Biochemist: The target is a DUF29 domain-containing protein from Endozoicomonas, or possibly one domain of it: MKDLYETDYYRWVEQQKEYLTNRQFDQLDVDNLIGEIDDMGSELDTLESRLTTLLLHLLKYDYQVRILNPILPEPYNCRDWMATIDRTRIAIRKLLKKRPHLKSMLNISMNEAYPDGKLLAIKEMNRYVMKHQQLDEHSFPEICPWTFDQVMEEDWLPSSY

The starting design is an 82-residue minibinder: MFFLYLMQLVNKADDNGEFDIDKVIEIHRKFFGLEGKSDDEVYEAILDYLDDQYDDLEELGSDDAATAKEARQMVKDAYKAR

Co-folded model of the target and the binder:
């Protein structure tokens, strides 16, 4: 049982699923199952944190290019934010490749991440704009305007339409 | 607006090694109403401004805090070389 967990993980997973399906609870590898559940929680937190960073930078990029750059004497090219977007996309793709079960949680994770990403985008942009240009909750949509597939599309940026 | 302008100048300096400290001082003086201040006084105000930006961005956990710190050093080095 514990030997199977270490020697043939996929077979161990099917075995635990069979025990649960047949209600053979006394056969469960409880210690390793608890460890797997703890790992899932940590991986979900990581996914949500990376989506928060991604959405935050996409919102800053969109506002900068669409609203601020037209009124600046010299537009900011957003190079640092685009680099963070690229790195964050790579990190999310790696996480989902290593942990494919998180793919069923993508919509939930986007919904959890967006309010925090929006709040941070407002706070950070408010450090950069003039007092009469202050952003608030109405500066960005209440609900995430993008899907997971859009935000993860290679080289996609919201103001590029 | 001054910080966004400065971020662009830092990126240009990374590409070509040129950082126009006189222009930075001129723009900061204009944006913050410091027309009666000396270059030394405006320079010190820029460093104080960037210290405030770094502190606030660091508290937010923003990756832009590192840019504020880099900009501060670049302003300092450029003014020293003036």
């Amino acid at each position: 049982m514990k030997d199977l967990y270490e020697t043939d993980y996929y077979r161990w997973v099917e075995q635990q699923k069979e025990y649960l399906t047949n209600r053979q609870f006394d056969q469960l590898d409880v210690d390793n199952l608890i460890g797997e559940i703890d790992d899932m929680g940590s991986e979900l937190d990581t996914l949500e944190s990376r989506l928060t960073t991604l959405l935050l930078h996409l919102l800053k990029y969109d506002y900068q290019v669409r609203i601020l750059n037209p009124i600046l004497p010299e537009p900011y090219n957003c190079r640092d934010w685009m680099a963070t977007i690229d790195r964050t996309r790579i990190a999310i793709r790696k996480l989902l490749k290593k942990r494919p079960h998180l793919k069923s949680m993508l919509n939930i994770s986007m919904n959890e991440a967006y309010p925090d990403g929006k709040l941070l985008a407002i706070k950070e942009m408010n450090r950069y704009v003039m007092k009469h240009q202050q952003l608030d909750e109405h500066s960005f949509p209440e609900i995430c305007p993008w899907t997971f597939d859009q935000v993860m599309e290679e080289d996609w940026l919201p103001s590029s339409y | 607006m001054f910080f966004l302008y400065l971020m662009q100048l830092v990126n240009k300096a990374d590409d070509n090694g040129e950082f126009d400290i006189d222009k930075v001082i001129e723009i900061h003086r204009k944006f913050f109403g410091l027309e009666g201040k000396s270059d030394d006084e405006v320079y010190e105000a820029i460093l104080d401004y960037l210290d405030d930006q770094y502190d606030d961005l660091e508290e937010l956990g923003s990756d832009d805090a590192a840019t504020a710190k880099e900009a501060r050093q670049m302003v300092k080095d450029a003014y020293k070389a003036r």

How does it sit?

Structural biologist: Computation, not measurement, supplies every structure here and every verdict on whether binding rises, falls or holds. The binder's first helix lies along the target's loop from Glu74 to Asn77 and reaches Arg79. Its third helix meets target Lys123, Glu124, Arg127 and Tyr128, and its fourth touches target His57, Lys60, Trp81 and Thr84. Binder Met1, Phe3, Leu4, Leu57 and Asp64 gather around target Tyr128.

Biochemist: Does replacing binder Lys12 with Asn and Asp64 with His reduce binding?

Structural biologist: Yes, the prediction drops sharply, and no reliable pose emerges. Lys12 forms a salt bridge with target Glu74, while Asp64 forms one with target Lys60 and hydrogen-bonds to Trp81 and Tyr128. Both charges go at once, so either could be responsible. The starting design remains the incumbent, our best so far.

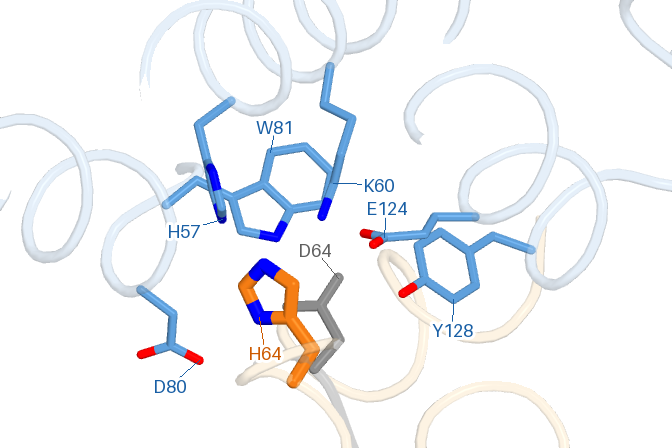
Asp64 to His, laid onto the earlier pose near target Lys60, Trp81 and Tyr128, with the old side chain gray, the new one orange and target residues blue. In every panel, a dashed line is a polar contact in that particular model; the discussion ignores those that don't recur across predictions.

Biochemist: Would Leu4 to Val with Leu60 to Met be a step backward?

Structural biologist: Yes, predicted binding worsens. In helix 1, the shorter valine keeps target Tyr128 but trades Gln64 for Tyr76. In helix 3, methionine keeps target Lys123 and Glu124 and adds Arg127. Binder Met1 also loses target Leu68. Packing near the binder's tip may suffer, but neither replacement is isolated.

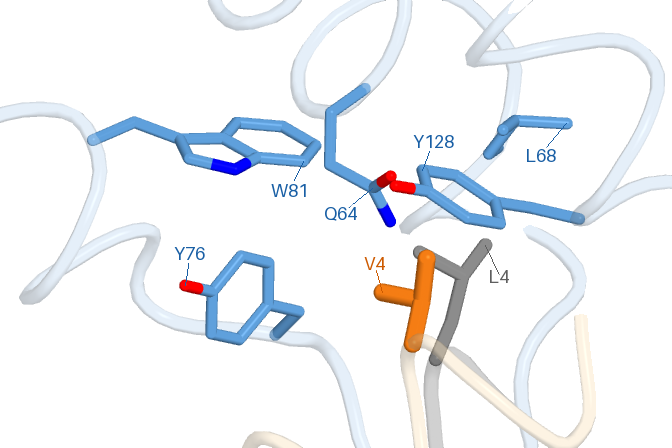
Leu4 to Val, with target Gln64, Tyr76 and Tyr128.

Biochemist: Any binding benefit from Gln53 to Phe with Leu57 to Pro?

Structural biologist: None. The pair is a severe predicted liability, leaving the placement uncertain. Gln53 hydrogen-bonds to target Arg127, which phenylalanine's side chain cannot do, and Leu57 rests against target Tyr128. Proline may also distort helix 3.

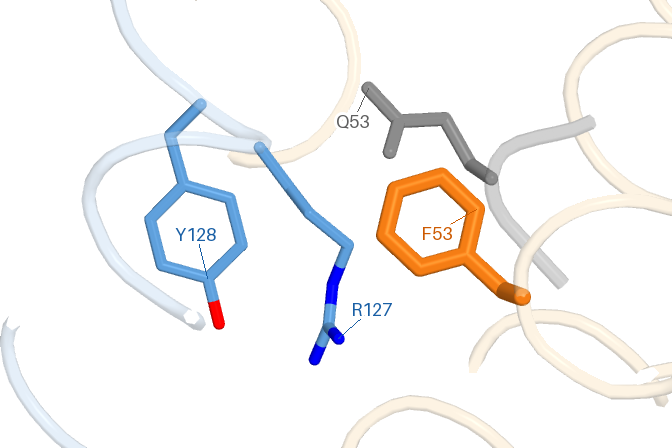
Gln53 to Phe, with target Arg127 and Tyr128.

Biochemist: Does Leu57 to Lys, on its own, weaken binding?

Structural biologist: Yes, drastically in the model, which finds no convincing pose. Lysine puts a positive charge where leucine covers target Tyr128, close to Arg127. I infer that this spot suits a nonpolar side chain.

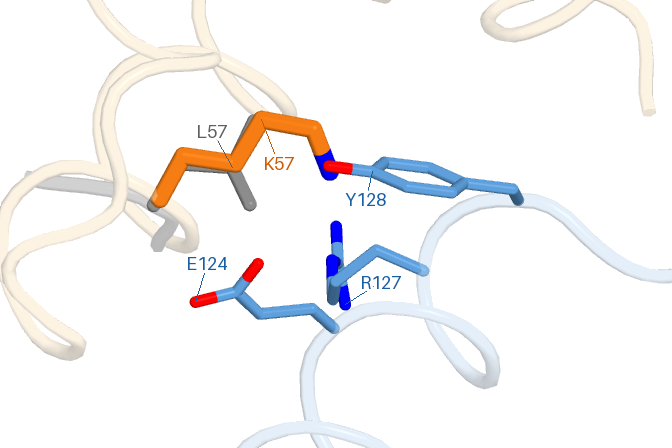
Leu57 to Lys, laid onto the earlier pose beside target Glu124, Arg127 and Tyr128.

Biochemist: Would Lys12 to Phe set the binder back?

Structural biologist: Yes, expected binding is far worse, without a dependable pose. A neutral ring cannot keep the salt bridge to target Glu74. The design with Asn12 also lacks that charge, so the pairing probably matters.

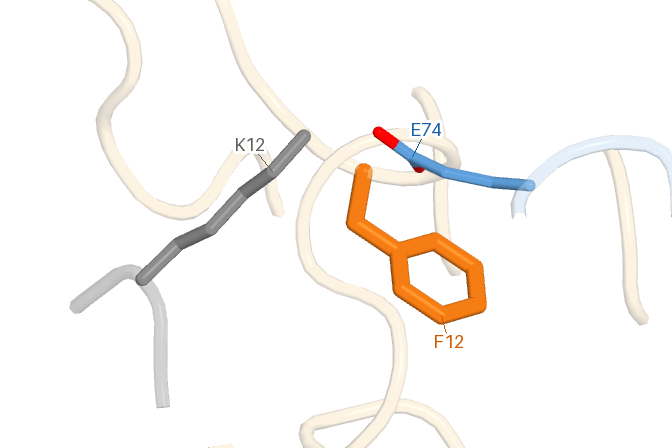
Lys12 to Phe, laid onto the earlier pose beside target Glu74.

Biochemist: Is anything gained from Phe3 to Lys?

Structural biologist: No, it's a heavy predicted loss, and the binder finds no clear placement. Phe3, in helix 1, leans on target Tyr128. A charged group is probably a poor partner for that ring, especially with the positive Arg127 next door.

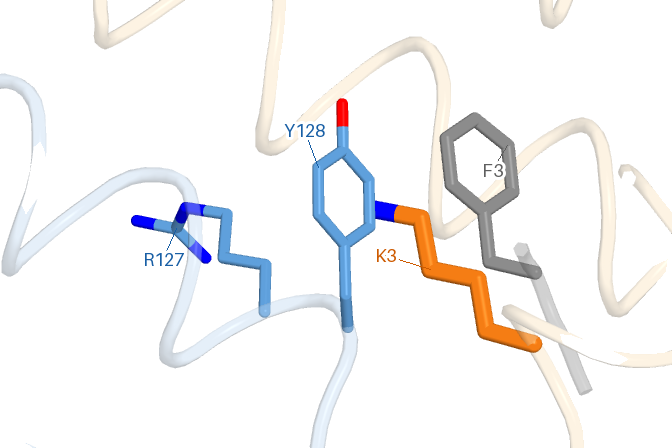
Phe3 to Lys, with target Arg127 and Tyr128.

Biochemist: Does Phe3 to Met reduce binding?

Structural biologist: No, it increases predicted binding. Methionine keeps the contact with target Tyr128, while binder Met7 gains target Trp81 and binder Phe31 gains target Pro73. Staying nonpolar but becoming more flexible may let the neighbours settle closer. This design becomes the incumbent.

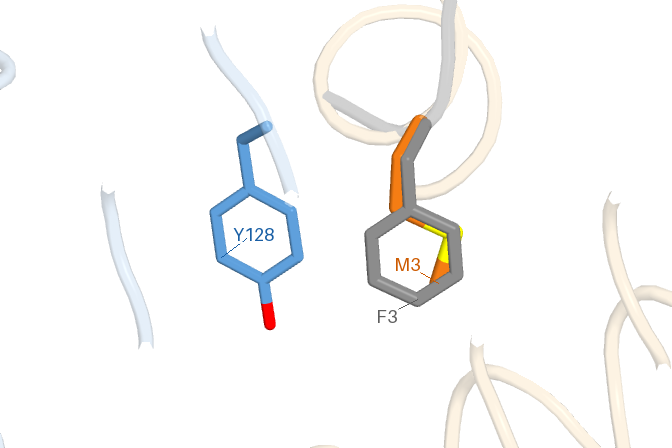
Phe3 to Met, with target Tyr128.

Biochemist: Would adding Ala45 to Glu and Gln53 to Leu be a step backward?

Structural biologist: No, a predicted step forward. Position 45, in helix 3, has no lasting target contact either way. Leu53 gives up glutamine's hydrogen bond to the backbone of target Arg127 and instead nestles against Arg127 and Tyr128. Binder Met7 moves from target Trp81 to Tyr128, and binder Ile27 reaches target Pro73. More nonpolar cover for the tyrosine is a plausible explanation, but I can't separate the replacements. Both enter the incumbent.

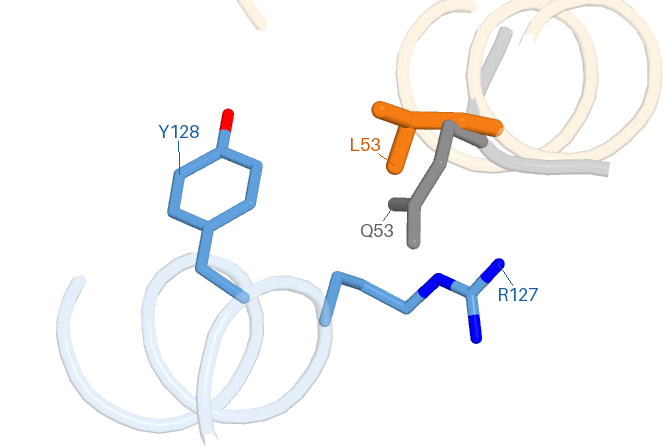
Gln53 to Leu, with target Arg127 and Tyr128.

Biochemist: Any benefit from Phe31 to Ile with Leu57 to Asp?

Structural biologist: None. Computed binding falls steeply, and the pose is unresolved. Phe31, in helix 2, touches target Pro73, and Leu57 touches target Tyr128. A charge at 57 is suspect, given the lysine result, although the smaller side chain at 31 may contribute.

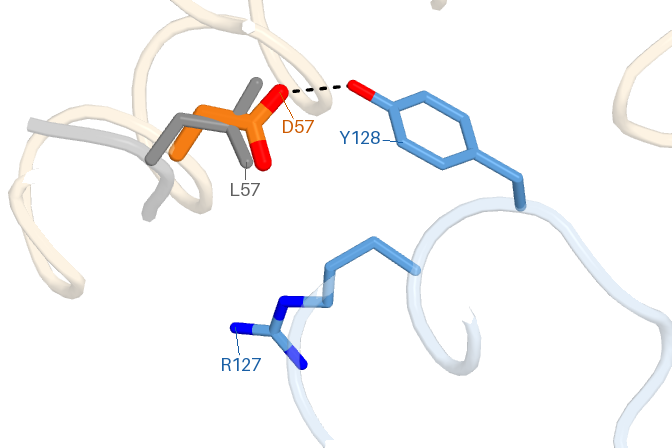
Leu57 to Asp, with target Arg127 and Tyr128.

Biochemist: Does Asn11 to Asp lower binding?

Structural biologist: No, predicted binding holds. This helix 1 position still lies against target Arg79, but loses its hydrogen bond to Asn77 and puts a negative charge near Asp80. Binder Met1 and Ile27 also lose target Val129 and Pro73, respectively. Attraction to the arginine might offset the costs. The incumbent keeps Asn11.

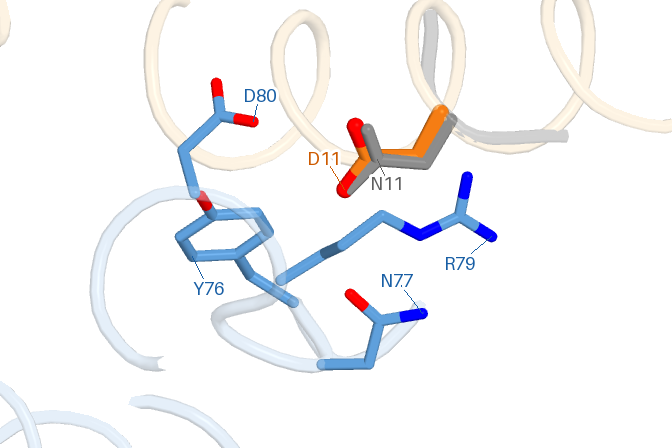
Asn11 to Asp, with target Asn77, Arg79 and Asp80.

Biochemist: Would Phe2 to Val with Leu60 to Asp be a setback?

Structural biologist: Yes, a large one in the prediction, with no trustworthy pose. Phe2 only grazes target Tyr128, whereas Leu60 lies against target Lys123. Aspartate would remove that nonpolar surface and bring a negative charge near target Glu124, though valine may share the blame.

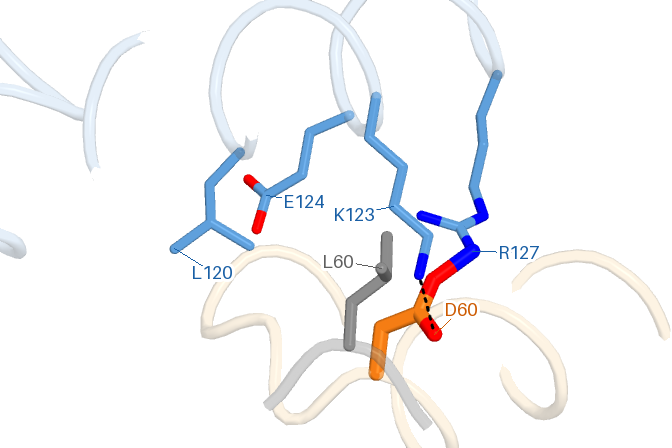
Leu60 to Asp, with target Leu120, Lys123 and Glu124.

Biochemist: Does binding benefit from Asp52 to Trp with Ser62 to Asn?

Structural biologist: No, they're a major modelled liability, and the binder's position becomes doubtful. Asp52 has no consistent target contact. Ser62, in the loop between helices 3 and 4, hydrogen-bonds to target Glu124. Asparagine may fit that turn poorly, but the bulky tryptophan could also be the trouble.

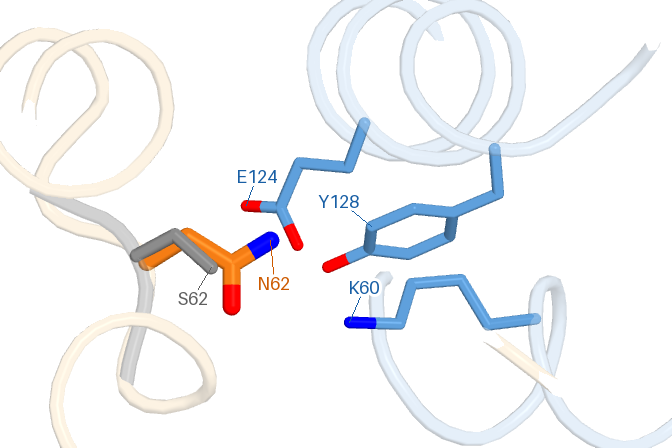
Ser62 to Asn, laid onto the earlier pose near target Lys60, Glu124 and Tyr128.

Biochemist: Does Leu53 to Phe reduce binding?

Structural biologist: Yes, predicted binding declines. The ring touches target Arg127 and Tyr128, as leucine does. Elsewhere, binder Met1 loses target Val129 and Gln133, and binder Gln8 loses target Pro75, while binder Leu4 gains target Tyr76. The extra bulk may nudge helix 1 out of place.

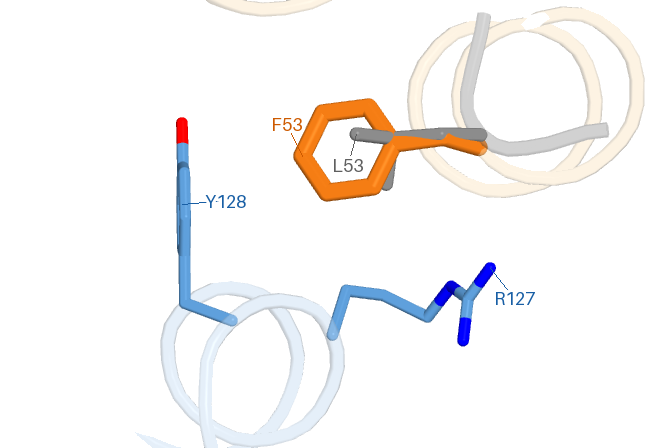
Leu53 to Phe, with target Arg127 and Tyr128.

Biochemist: Would Leu9 to Gln be a step backward?

Structural biologist: No, the model has it moving forward. Leucine, in helix 1, merely brushes target Glu74, whereas glutamine hydrogen-bonds to it. A polar partner for that carboxylate apparently outweighs losing binder Gln8's contact with target Pro75 and binder Thr67's hydrogen bond to target Asp80. Gln9 joins the incumbent.

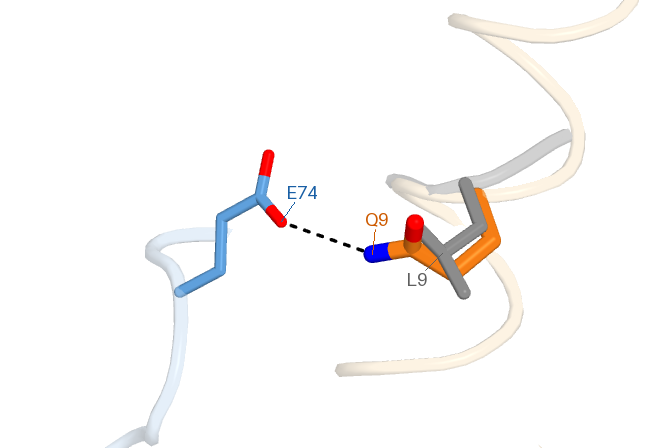
Leu9 to Gln, with target Glu74.

Biochemist: Any binding benefit from Leu60 to Gln?

Structural biologist: None, and the predicted penalty is large. Glutamine hydrogen-bonds to target Lys123 where leucine packs against it. Binder Gln8 and Thr67 recover their lost contacts, but binder Met7 shifts from target Tyr128 to Trp81. The hydrogen bond seems a poor substitute for nonpolar contact with the lysine's carbon chain.

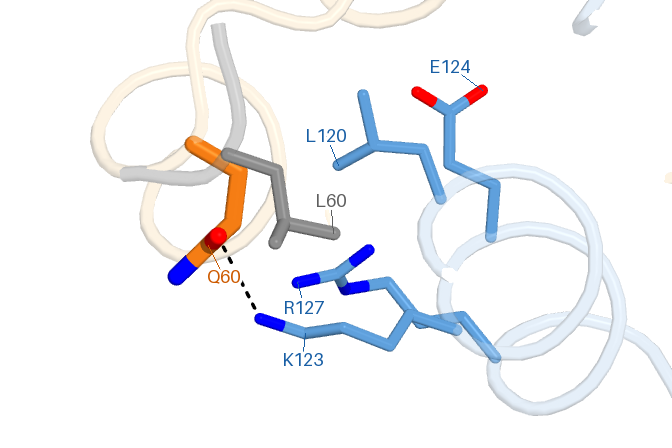
Leu60 to Gln, with target Leu120, Lys123 and Glu124.

Biochemist: Does Asn11 to Gln cost any binding?

Structural biologist: No, expected binding stays about level. The longer side chain still touches target Arg79, but the hydrogen bonds to Asn77 and Arg79 disappear, and binder Lys12 packs less against target Glu74. As with aspartate, the bonds seem dispensable here. The incumbent is unchanged.

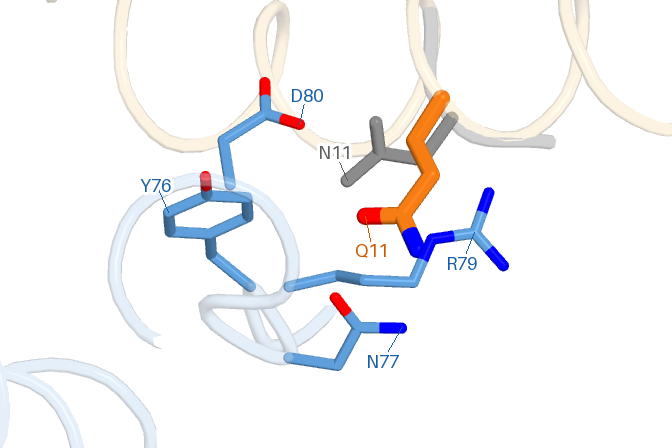
Asn11 to Gln, with target Asn77 and Arg79.

Biochemist: Would Met7 to Glu with Asp64 to Glu be a step backward?

Structural biologist: Yes, computed binding worsens greatly. Met7 lies against target Tyr76 and Tyr128. Glutamate there hydrogen-bonds to Tyr76, but leaves Tyr128 and brings a like charge near target Asp80. Binder Glu64 retains its bonds to target Lys60 and Trp81, yet loses the hydrogen bond to Tyr128 and its packing on both rings. Binder Met1 and Leu4 also shed contacts, despite gains along the target loop. Both replacements withdraw from Tyr128, so either could drive the loss.

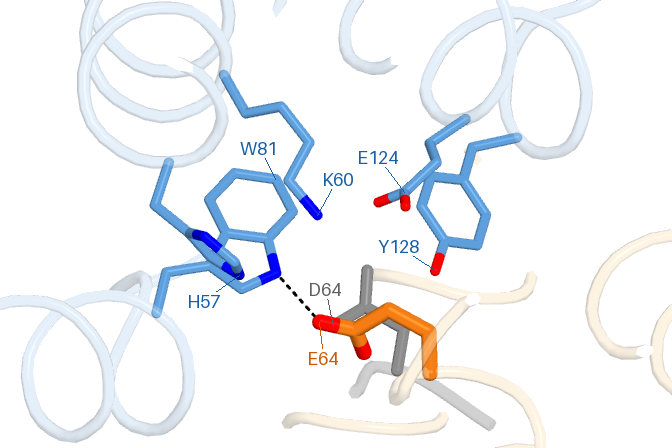
Asp64 to Glu, with target Lys60, Trp81 and Tyr128.

Biochemist: Which design is best overall?

Structural biologist: The one carrying Phe3 to Met, Leu9 to Gln, Ala45 to Glu and Gln53 to Leu. It is predicted to bind far better than the start, with a confidently modelled interface: MFMLYLMQQVNKADDNGEFDIDKVIEIHRKFFGLEGKSDDEVYEEILDYLDDLYDDLEELGSDDAATAKEARQMVKDAYKAR

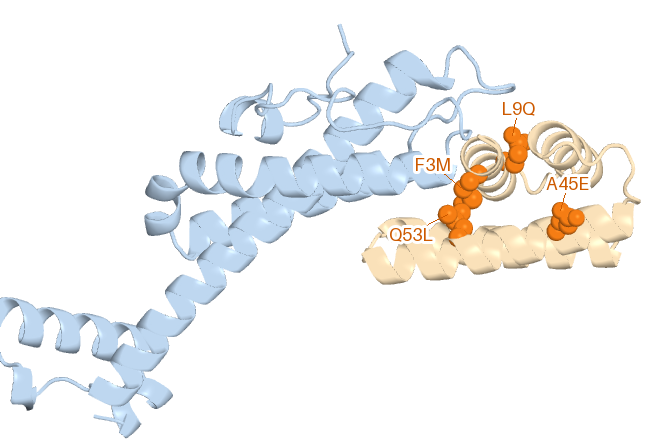
The whole final complex, with the target pale blue, the binder pale orange and side chains that differ from the start as orange spheres.

Biochemist: So what does this target want from a binder?

Structural biologist: The predictions favor nonpolar side chains around target Tyr128: binder Met3, Leu4, Met7 and Leu53, with Met1 spreading over the neighbouring target residues. Methionine beats phenylalanine at 3, and leucine beats it at 53. Leucine is also worth keeping at 60, against target Lys123, and at 57, although that residue has no steady contact in the final model.

Around this core, they favor binder Gln9 and Lys12 as partners for target Glu74. The best design also retains binder Asp15 against target Arg79, Asp56 against Arg127, Ser62 against Glu124, and Asp64 against Lys60, Trp81 and Tyr128, though none is varied alone. Position 11 tolerates Asn, Asp or Gln.

They disfavor lysine at 3, a charge at 57, a polar side chain at 60 and losing the positive charge at 12. A new hydrogen bond looks helpful where it replaces a marginal contact, as at 9, and costly where it displaces established nonpolar packing, as at 60.